Antibody variants against ribosomal protein uS17

We begin with a lysine. It sits in a loop of our target, small ribosomal subunit protein uS17 from Clostridium botulinum, and both chains of an antibody Fv close around it. All the structures and binding effects here come from computation, not measurement.

The target: MERTLRKKRTGRVVSDKMDKTVVVAVETKVRHPLYGKTINKTTKFKVHDEKNEAKINDRVLIMETRPLSKDKRWRLVEIVEKAK

The starting antibody: VH: QITLKESGPTLVKPTQTLTLTCTVSGFSLTSYDVNWIRQPPGKALEWLGVIWKRGRPHYNAAFMSRLTITKDNSKNQVVLTMNNMDPVDTATYYCARESEYDGTYFLDYWGQGTLVTVSS VL: DIQMTQSPSSLSASVGDRVTITCKASQDLVTNVAWYQQKPGKAPKLLIYDASKRYTGVPDRFSGSGYGTDFTFTISSLQPEDIATYFCQQTASKSFTFGQGTKLEIK

Predicted structure:
């Protein structure tokens, strides 16, 4: 069985200001061990977008990659839903 | 100390080309994007364009047919060229440094601005 | 293009008053809004970034809030030196956009 797994996340583009880079906010649900309820955690990732195709408020699938720069370890896989 | 200073002609005739130079100090043009913004007298700020730290420009669509932004990293200079000037282009022209923190962007240092008047 | 609609266009208030200025964006910006102060004859000065974060050296009386399309800038106790025009700006897209400005005067 041959495979290489890279982490994948779905998130929303919160900025497309940079050239070939979007900022993607990913919301995850974590269970607090003390309180026992689900809490939301939002993490922002700098995501490589070689073609400048993702725009603010797009919902995107991103995949972990080797470091492309100091702060950029993710790349755009696809635009799951374009902003309305 | 971070500074930006705009220089160039203050009077331009209609149809002429405006060239303005933004000279920066206290930071590297390879580390920060620089924006150009103008303000007609008594009116709102109007974003013209940016030159990204890697050297590519991006322009306001309304100006892209006559606007060029270039830079020389070693001279600490960003140059605005605007062709075919018209009296409606009379404005104070600013250059400003763009900074980033935690995926958000803002213009933290501005030049003092230079008033460019376009008239016969 | 993302449009920023700022209101009111002008405002008079007394020293010590609470002043509120609003910006409405044509698209969801999350928190990608900055606020600038421009005193007469001067360049704009950054006050607030990321909708609510004060830039270094900005007095505590200046604050911002908002999320999505509706953003508010507040001066909690107006001072004489706060006479200026105030601008919001969206910072989310490659092409920045400013609000039309709010001219603030002291009664």
């Amino acid at each position: 069985m041959e495979r290489t797994l890279r982490k994948k996340r779905t998130g929303r583009v919160v900025s497309d200001k940079m050239d070939k880079t979007v900022v993607v906010a990913v919301e995850t649900k974590v269970r607090h061990p003390l309180y026992g309820k689900t809490i939301n955690k939002t993490t922002k990732f700098k995501v490589h977008d070689e073609k400048n195709e993702a725009k603010i408020n797009d919902r995107v699938l991103i995949m972990e990659t080797r470091p492309l720069s100091k702060d950029k370890r993710w790349r755009l896989v696809e635009i799951v839903e374009k902003a309305k | 100390q971070i500074t930006l200073k705009e220089s160039g002609p203050t009077l331009v005739k209609p149809t002429q080309t405006l060239t303005l130079t933004c000279t920066v100090s206290g930071f590297s043009l390879t580390s920060y994007d620089v924006n150009w913004i103008r303000q007609p007298p008594g009116k709102a700020l109007e974003w013209l364009g940016v030159i990204w730290k890697r050297g590519r420009p991006h322009y306001n669509a309304a100006f892209m047919s006559r606007l060029t932004i270039t830079k020389d990293n070693s001279k600490n200079q960003v140059v605005l060229t605007m062709n075919n000037m018209d009296p409606v282009d009379t404005a104070t022209y600013y250059c400003a440094r763009e900074s980033e923190y935690d995926g958000t962007y803002f213009l933290d240092y501005w030049g003092q601005g230079t008033l460019v008047t376009v008239s016969s | 293009d993302i449009q920023m609609t700022q209101s009111p266009s002008s405002l008079s208030a007394s020293v010590g008053d609470r002043v509120t200025i609003t910006c409405k964006a044509s698209q969801d910006l999350v928190t990608n809004v900055a606020w600038y102060q421009q005193k007469p004859g001067k360049a704009p000065k950054l006050l607030i970034y990321d909708a609510s974060k004060r830039y270094t050296g900005v007095p505590d009386r200046f604050s911002g809030s908002g999320y999505g399309t509706d953003f508010t800038f507040t001066i909690s106790s107006l001072q004489p030196e706060d006479i200026a025009t105030y601008f919001c700006q969206q910072t989310a897209s490659k092409s920045f956009t400013f609000g039309q400005g709010t001219k603030l005067e002291i009664k």

Numbering is sequential along each chain. Antibody residues are labelled heavy or light, and the rest are the target's.

Our lysine is K17. It forms a salt bridge with heavy E98 and lies against heavy Y105, light K94 and light F96. The neighbouring strands offer R12, V14 and K46. Each trial modifies the parent sequence, the best design so far, and its mutations are dropped unless we say otherwise.

Trial 1. Heavy Y105F removes the hydroxyl from a CDR-H3 ring resting on K17 and M18. This is predicted to boost binding, and it enters the parent sequence. Phenylalanine keeps both contacts, while heavy D33 gains a salt bridge to K17 and light K94 a hydrogen bond to the M18 backbone. Perhaps the hydroxyl hinders the fit around the lysine.

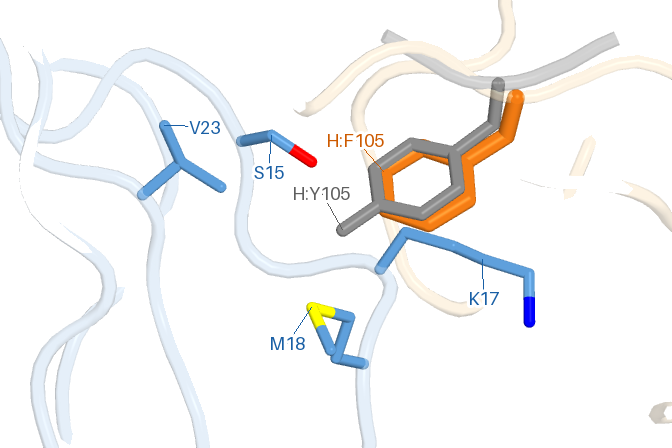
Heavy Y105F near K17 and M18, with the old side chain gray, the new one orange and target residues blue. Here and below, any dashes link polar atoms that lie close in one sampled model; the description keeps to bonds found in a majority of the models.

Trial 2. Heavy F105Y restores that hydroxyl, and light K94R replaces a CDR-L3 lysine that hydrogen-bonds to D16 and M18 and touches K17 and N52. The variant is far less likely to bind, by the model. No reliable pose emerges, though arginine's broad tip may fit this loop poorly.

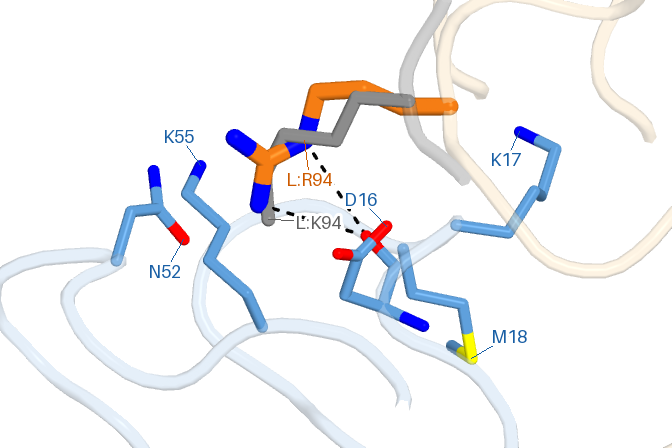
Light K94R beside D16, K17, M18 and N52.

Trial 3. Heavy E100W replaces the salt-bridge partner of K46, while light T91E changes a residue grazing S15 and K17. The pair underperforms badly in silico. The complex is too uncertain to read, so lost charge pairing and a crowded glutamate are only guesses.

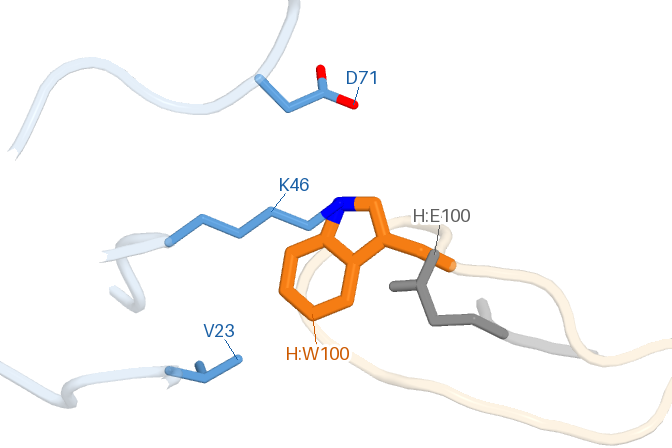
Heavy E100W with V23, K46 and D71.

Trial 4. Heavy D102E lengthens an acid that brushes K44, and heavy F105N removes the ring on K17 and M18. Expected affinity stays about level. Glutamate still brushes K44 and asparagine holds K17, but its M18 contact and the heavy D33 bridge go. The ring appears dispensable here.

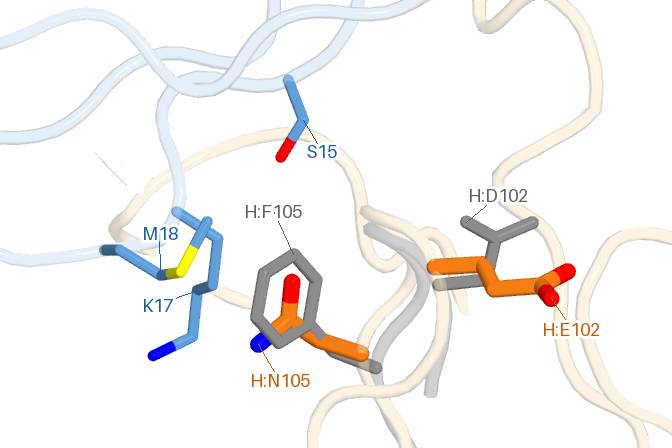
Heavy F105N and D102E, with S15, K17 and M18.

Trial 5. Heavy R56L replaces the CDR-H2 arginine paired with D19, and light N32L the CDR-L1 asparagine bonded to the V14 backbone. Together they are expected to reduce affinity. The leucines skim D19 and rest on V14, respectively, but neither side chain can make polar bonds. Those losses probably outweigh new links to K44 from light T31 and D50.

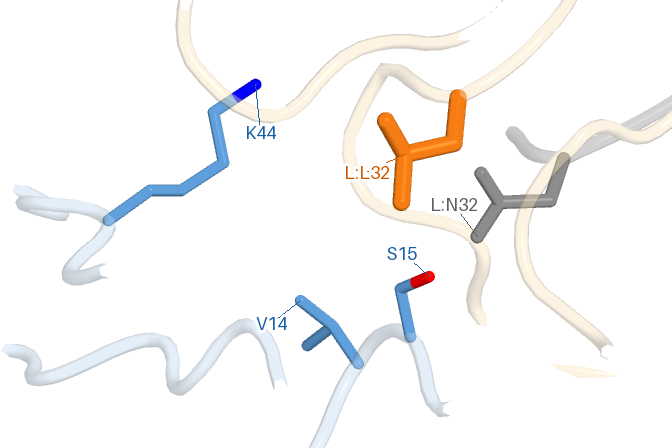
Light N32L near V14, S15 and K44.

Trial 6. Light S93Y enlarges a CDR-L3 serine in faint contact with D16 and K17. The mutation is predicted to diminish binding. Tyrosine reaches I56, but light D28 loses its backbone hydrogen bond to N57, suggesting that the ring disturbs the adjacent loop.

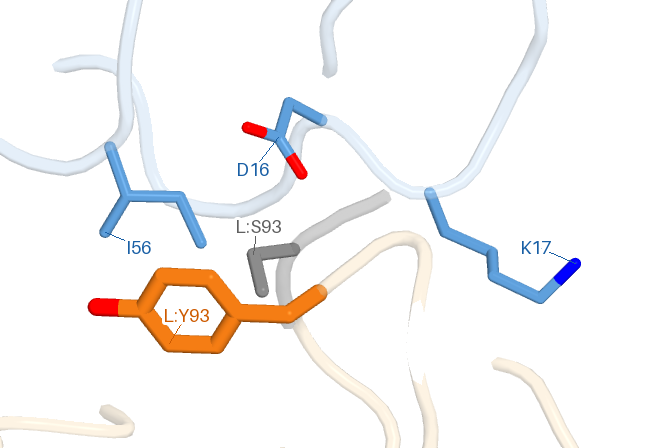
Light S93Y with D16, K17 and I56.

Trial 7. Heavy F105H alters the ring against K17 and M18, and light N32H the amide bonded to V14. By the model, binding becomes much less likely. There is no dependable structure, and we cannot tell which histidine is responsible.

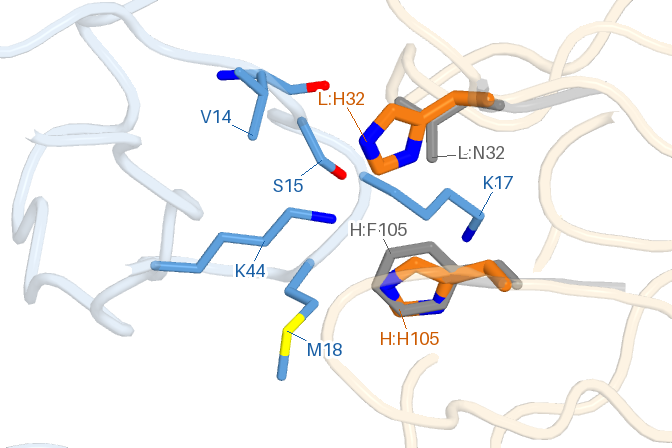
Heavy F105H and light N32H among V14, S15, K17 and M18.

Trial 8. Heavy E100A and D102S remove two CDR-H3 acids, one paired with K46, the other just reaching K44. This variant underperforms in silico. Neither replacement keeps a lasting target contact, and the missing salt bridge is the likeliest cost.

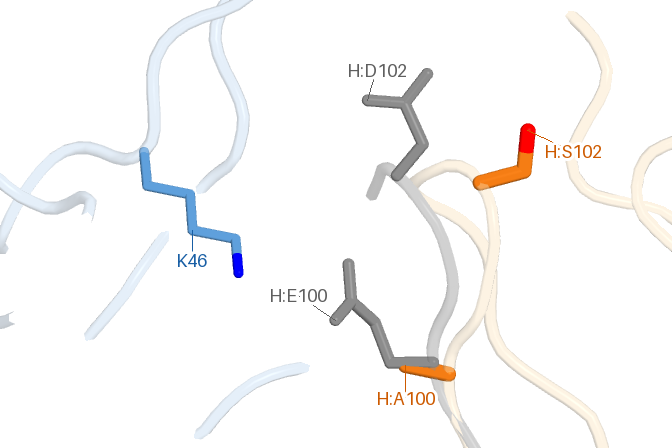
Heavy E100A and D102S, with K46.

Trial 9. Light N32F replaces the amide bonded to V14, and light F96Y adds a hydroxyl to a ring on K17. We get a large predicted drop in binding. Phenylalanine covers V14 and S15 and tyrosine stays on K17, but hydrogen bonds to the V14 and M18 backbones disappear. Added packing seems a poor substitute, though neither mutation is isolated.

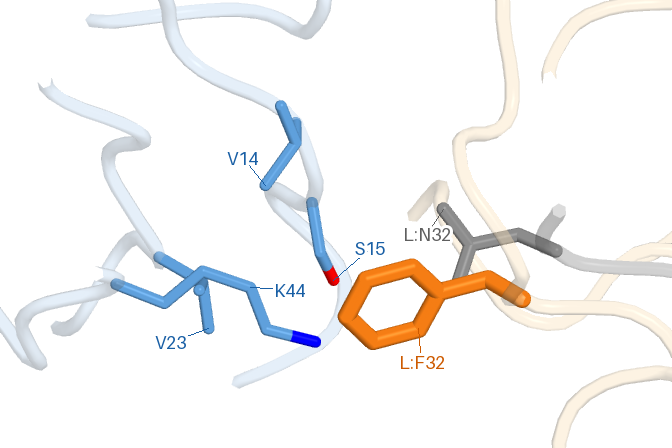
Light N32F beside V14, S15, V23 and K44.

Trial 10. Heavy R54G in CDR-H2 and heavy Y101D in CDR-H3 change residues with no persistent target contact. They are expected to enhance affinity, and both join the parent sequence. Neither new residue engages the target, although heavy W52 now meets M18. Contacts explain little here; a more negative antibody may suit this lysine-rich surface.

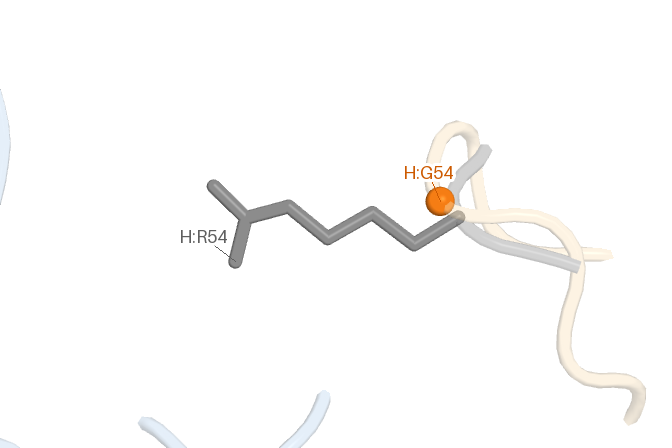
Heavy R54G, with no target residue close enough to draw.

Trial 11. Heavy G103D changes a glycine skimming S15 and V23, and heavy F105D the ring on K17 and M18. The result is far less likely to bind, by the model. Heavy D105 pairs with K17 and heavy D102 with K46, while heavy D33 and E100 lose those bridges. Heavy D103 only grazes K46. The crowded acids may be competing for the same lysines.

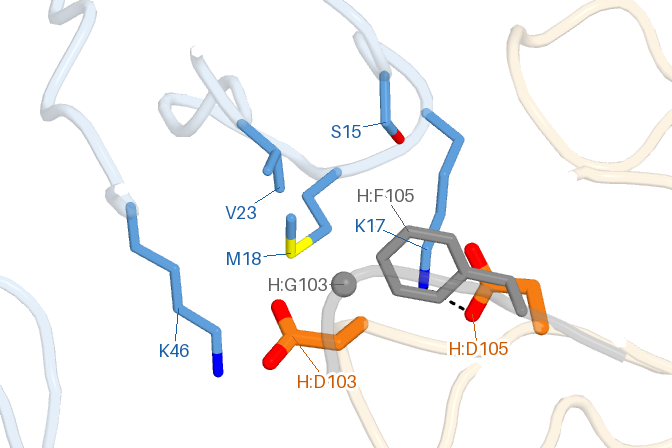
Heavy F105D and G103D, with K17, M18, V23 and K46.

Trial 12. Heavy R56K changes the arginine that pairs with D19 and leans on K20. Light A92G trims a residue whose backbone bonds to S15, D16 and K17. These mutations are predicted to diminish binding. Lysine keeps only the D19 bridge, and glycine only the D16 bond, possibly because CDR-L3 becomes too flexible.

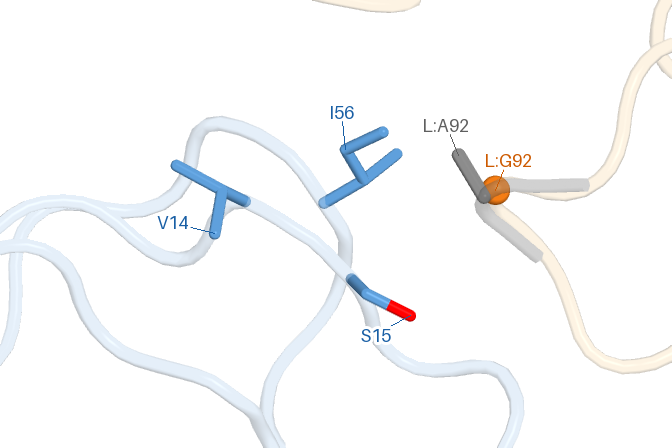
Light A92G near V14, S15 and I56.

Trial 13. Heavy E100Y replaces the acid paired with K46, and heavy G103N the glycine near S15 and V23. In silico, the design underperforms by a wide margin. Tyrosine lies against K46 without balancing its charge, and asparagine makes only glancing contacts. The loop may also need glycine's flexibility.

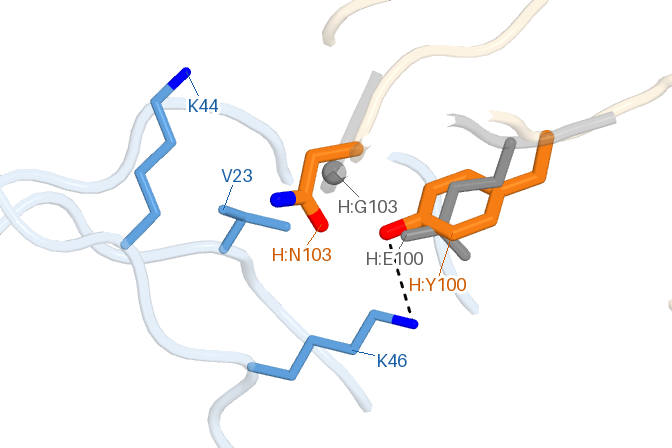
Heavy G103N and E100Y, with V23, K44 and K46.

Trial 14. Light L29Y and V30Y enlarge CDR-L1 residues that respectively brush I56 and rest on V14. The pair outperforms in silico and becomes part of the parent sequence. Light Y29 now sits against I56, while light Y30 keeps V14. Fuller coverage of these hydrophobic residues is a plausible reason, though we cannot divide the credit.

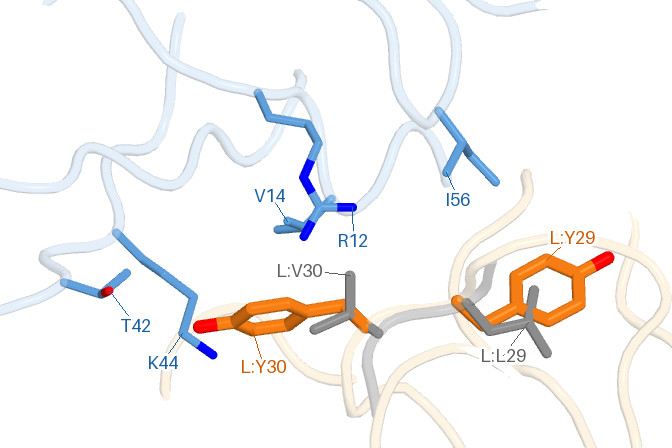
Light V30Y and L29Y, with R12, V14 and I56.

Trial 15. Heavy D102Y changes a residue that now hydrogen-bonds to K44 through its own backbone. Predicted binding hardly moves. The bond survives, presumably because it needs no particular side chain.

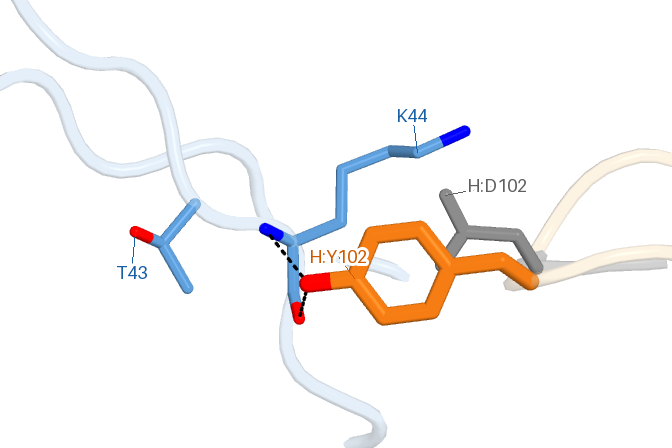
Heavy D102Y beside T43 and K44.

Trial 16. Light Y30P replaces the ring on V14, and light S93N a serine at the edge of D16, K17 and I56. This combination is expected to reduce affinity. Proline touches R12 and V14, while asparagine stays peripheral. Proline may constrain CDR-L1, or light position 93 may again resist enlargement.

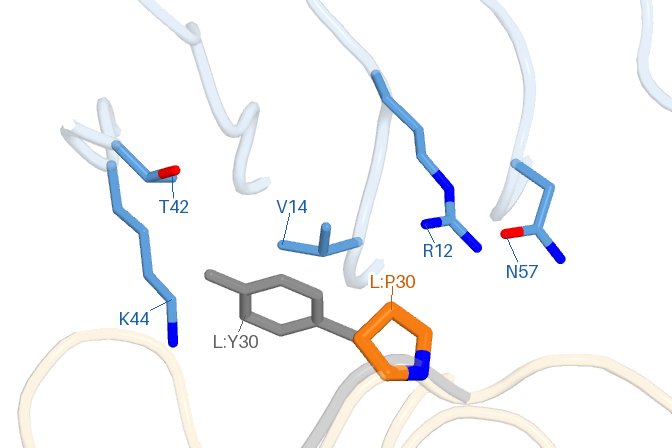
Light Y30P with R12, V14 and N57.

Trial 17. Heavy F105L changes the ring on K17 and M18, and light Y30F the ring on V14. The variant is about as likely to bind as the parent sequence, by the model. Both keep their partners, phenylalanine adds A25 and T42, and K17 trades its heavy D33 bridge for a hydrogen bond from heavy N35. Similar packing apparently suffices.

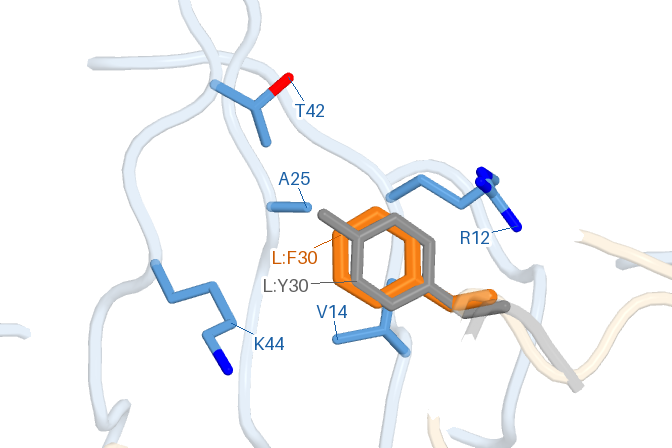
Light Y30F near V14, A25 and T42.

Trial 18. Heavy V50D changes a valine just touching K17. Heavy W52K replaces a tryptophan that bonds to the K17 backbone and covers M18 and D19. Performance in silico is essentially unchanged. Aspartate takes over the K17 bridge from heavy D33, while lysine keeps the backbone bond, loses the packing and brings positive charge near K17. Gains and losses may cancel.

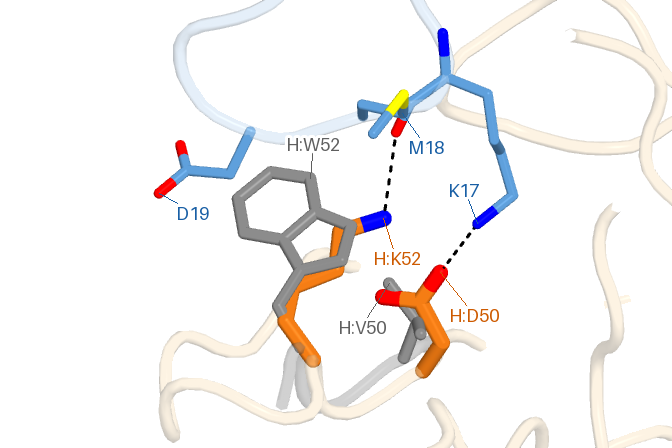
Heavy W52K and V50D, with K17, M18 and D19.

The best design is therefore that of trial 14, carrying heavy R54G, Y101D and Y105F with light L29Y and V30Y. By the model, it is far more likely to bind than the start, and its interface is predicted with confidence.

Its sequence: VH: QITLKESGPTLVKPTQTLTLTCTVSGFSLTSYDVNWIRQPPGKALEWLGVIWKGGRPHYNAAFMSRLTITKDNSKNQVVLTMNNMDPVDTATYYCARESEDDGTFFLDYWGQGTLVTVSS VL: DIQMTQSPSSLSASVGDRVTITCKASQDYYTNVAWYQQKPGKAPKLLIYDASKRYTGVPDRFSGSGYGTDFTFTISSLQPEDIATYFCQQTASKSFTFGQGTKLEIK

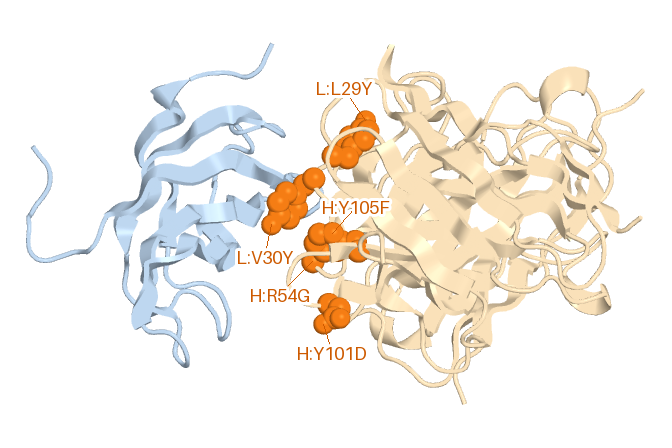
The whole final complex, with the target pale blue, the antibody pale orange and side chains that differ from the start as orange spheres.

So what does this target want? The predictions favor surrounding K17 with acids, heavy D33 and E98, and with nonpolar packing from light F96 and heavy F105, where leucine also seems acceptable. They favor hydrogen bonds along the target's V14 to M18 backbone, from light N32, A92 and K94 and heavy W52. Farther out, the favored design matches charges, with heavy E100 on K46, heavy R56 on D19 and light D28 on R12, and lays aromatic rings at light 29 and 30 over I56 and V14.

The cautions are tentative, since most mutations come in pairs. The predictions argue against trading polar bonds for bulk at light 32 or heavy 100, crowding acids into heavy 103 and 105, enlarging light S93, and putting glycine at light 92 or proline at light 30.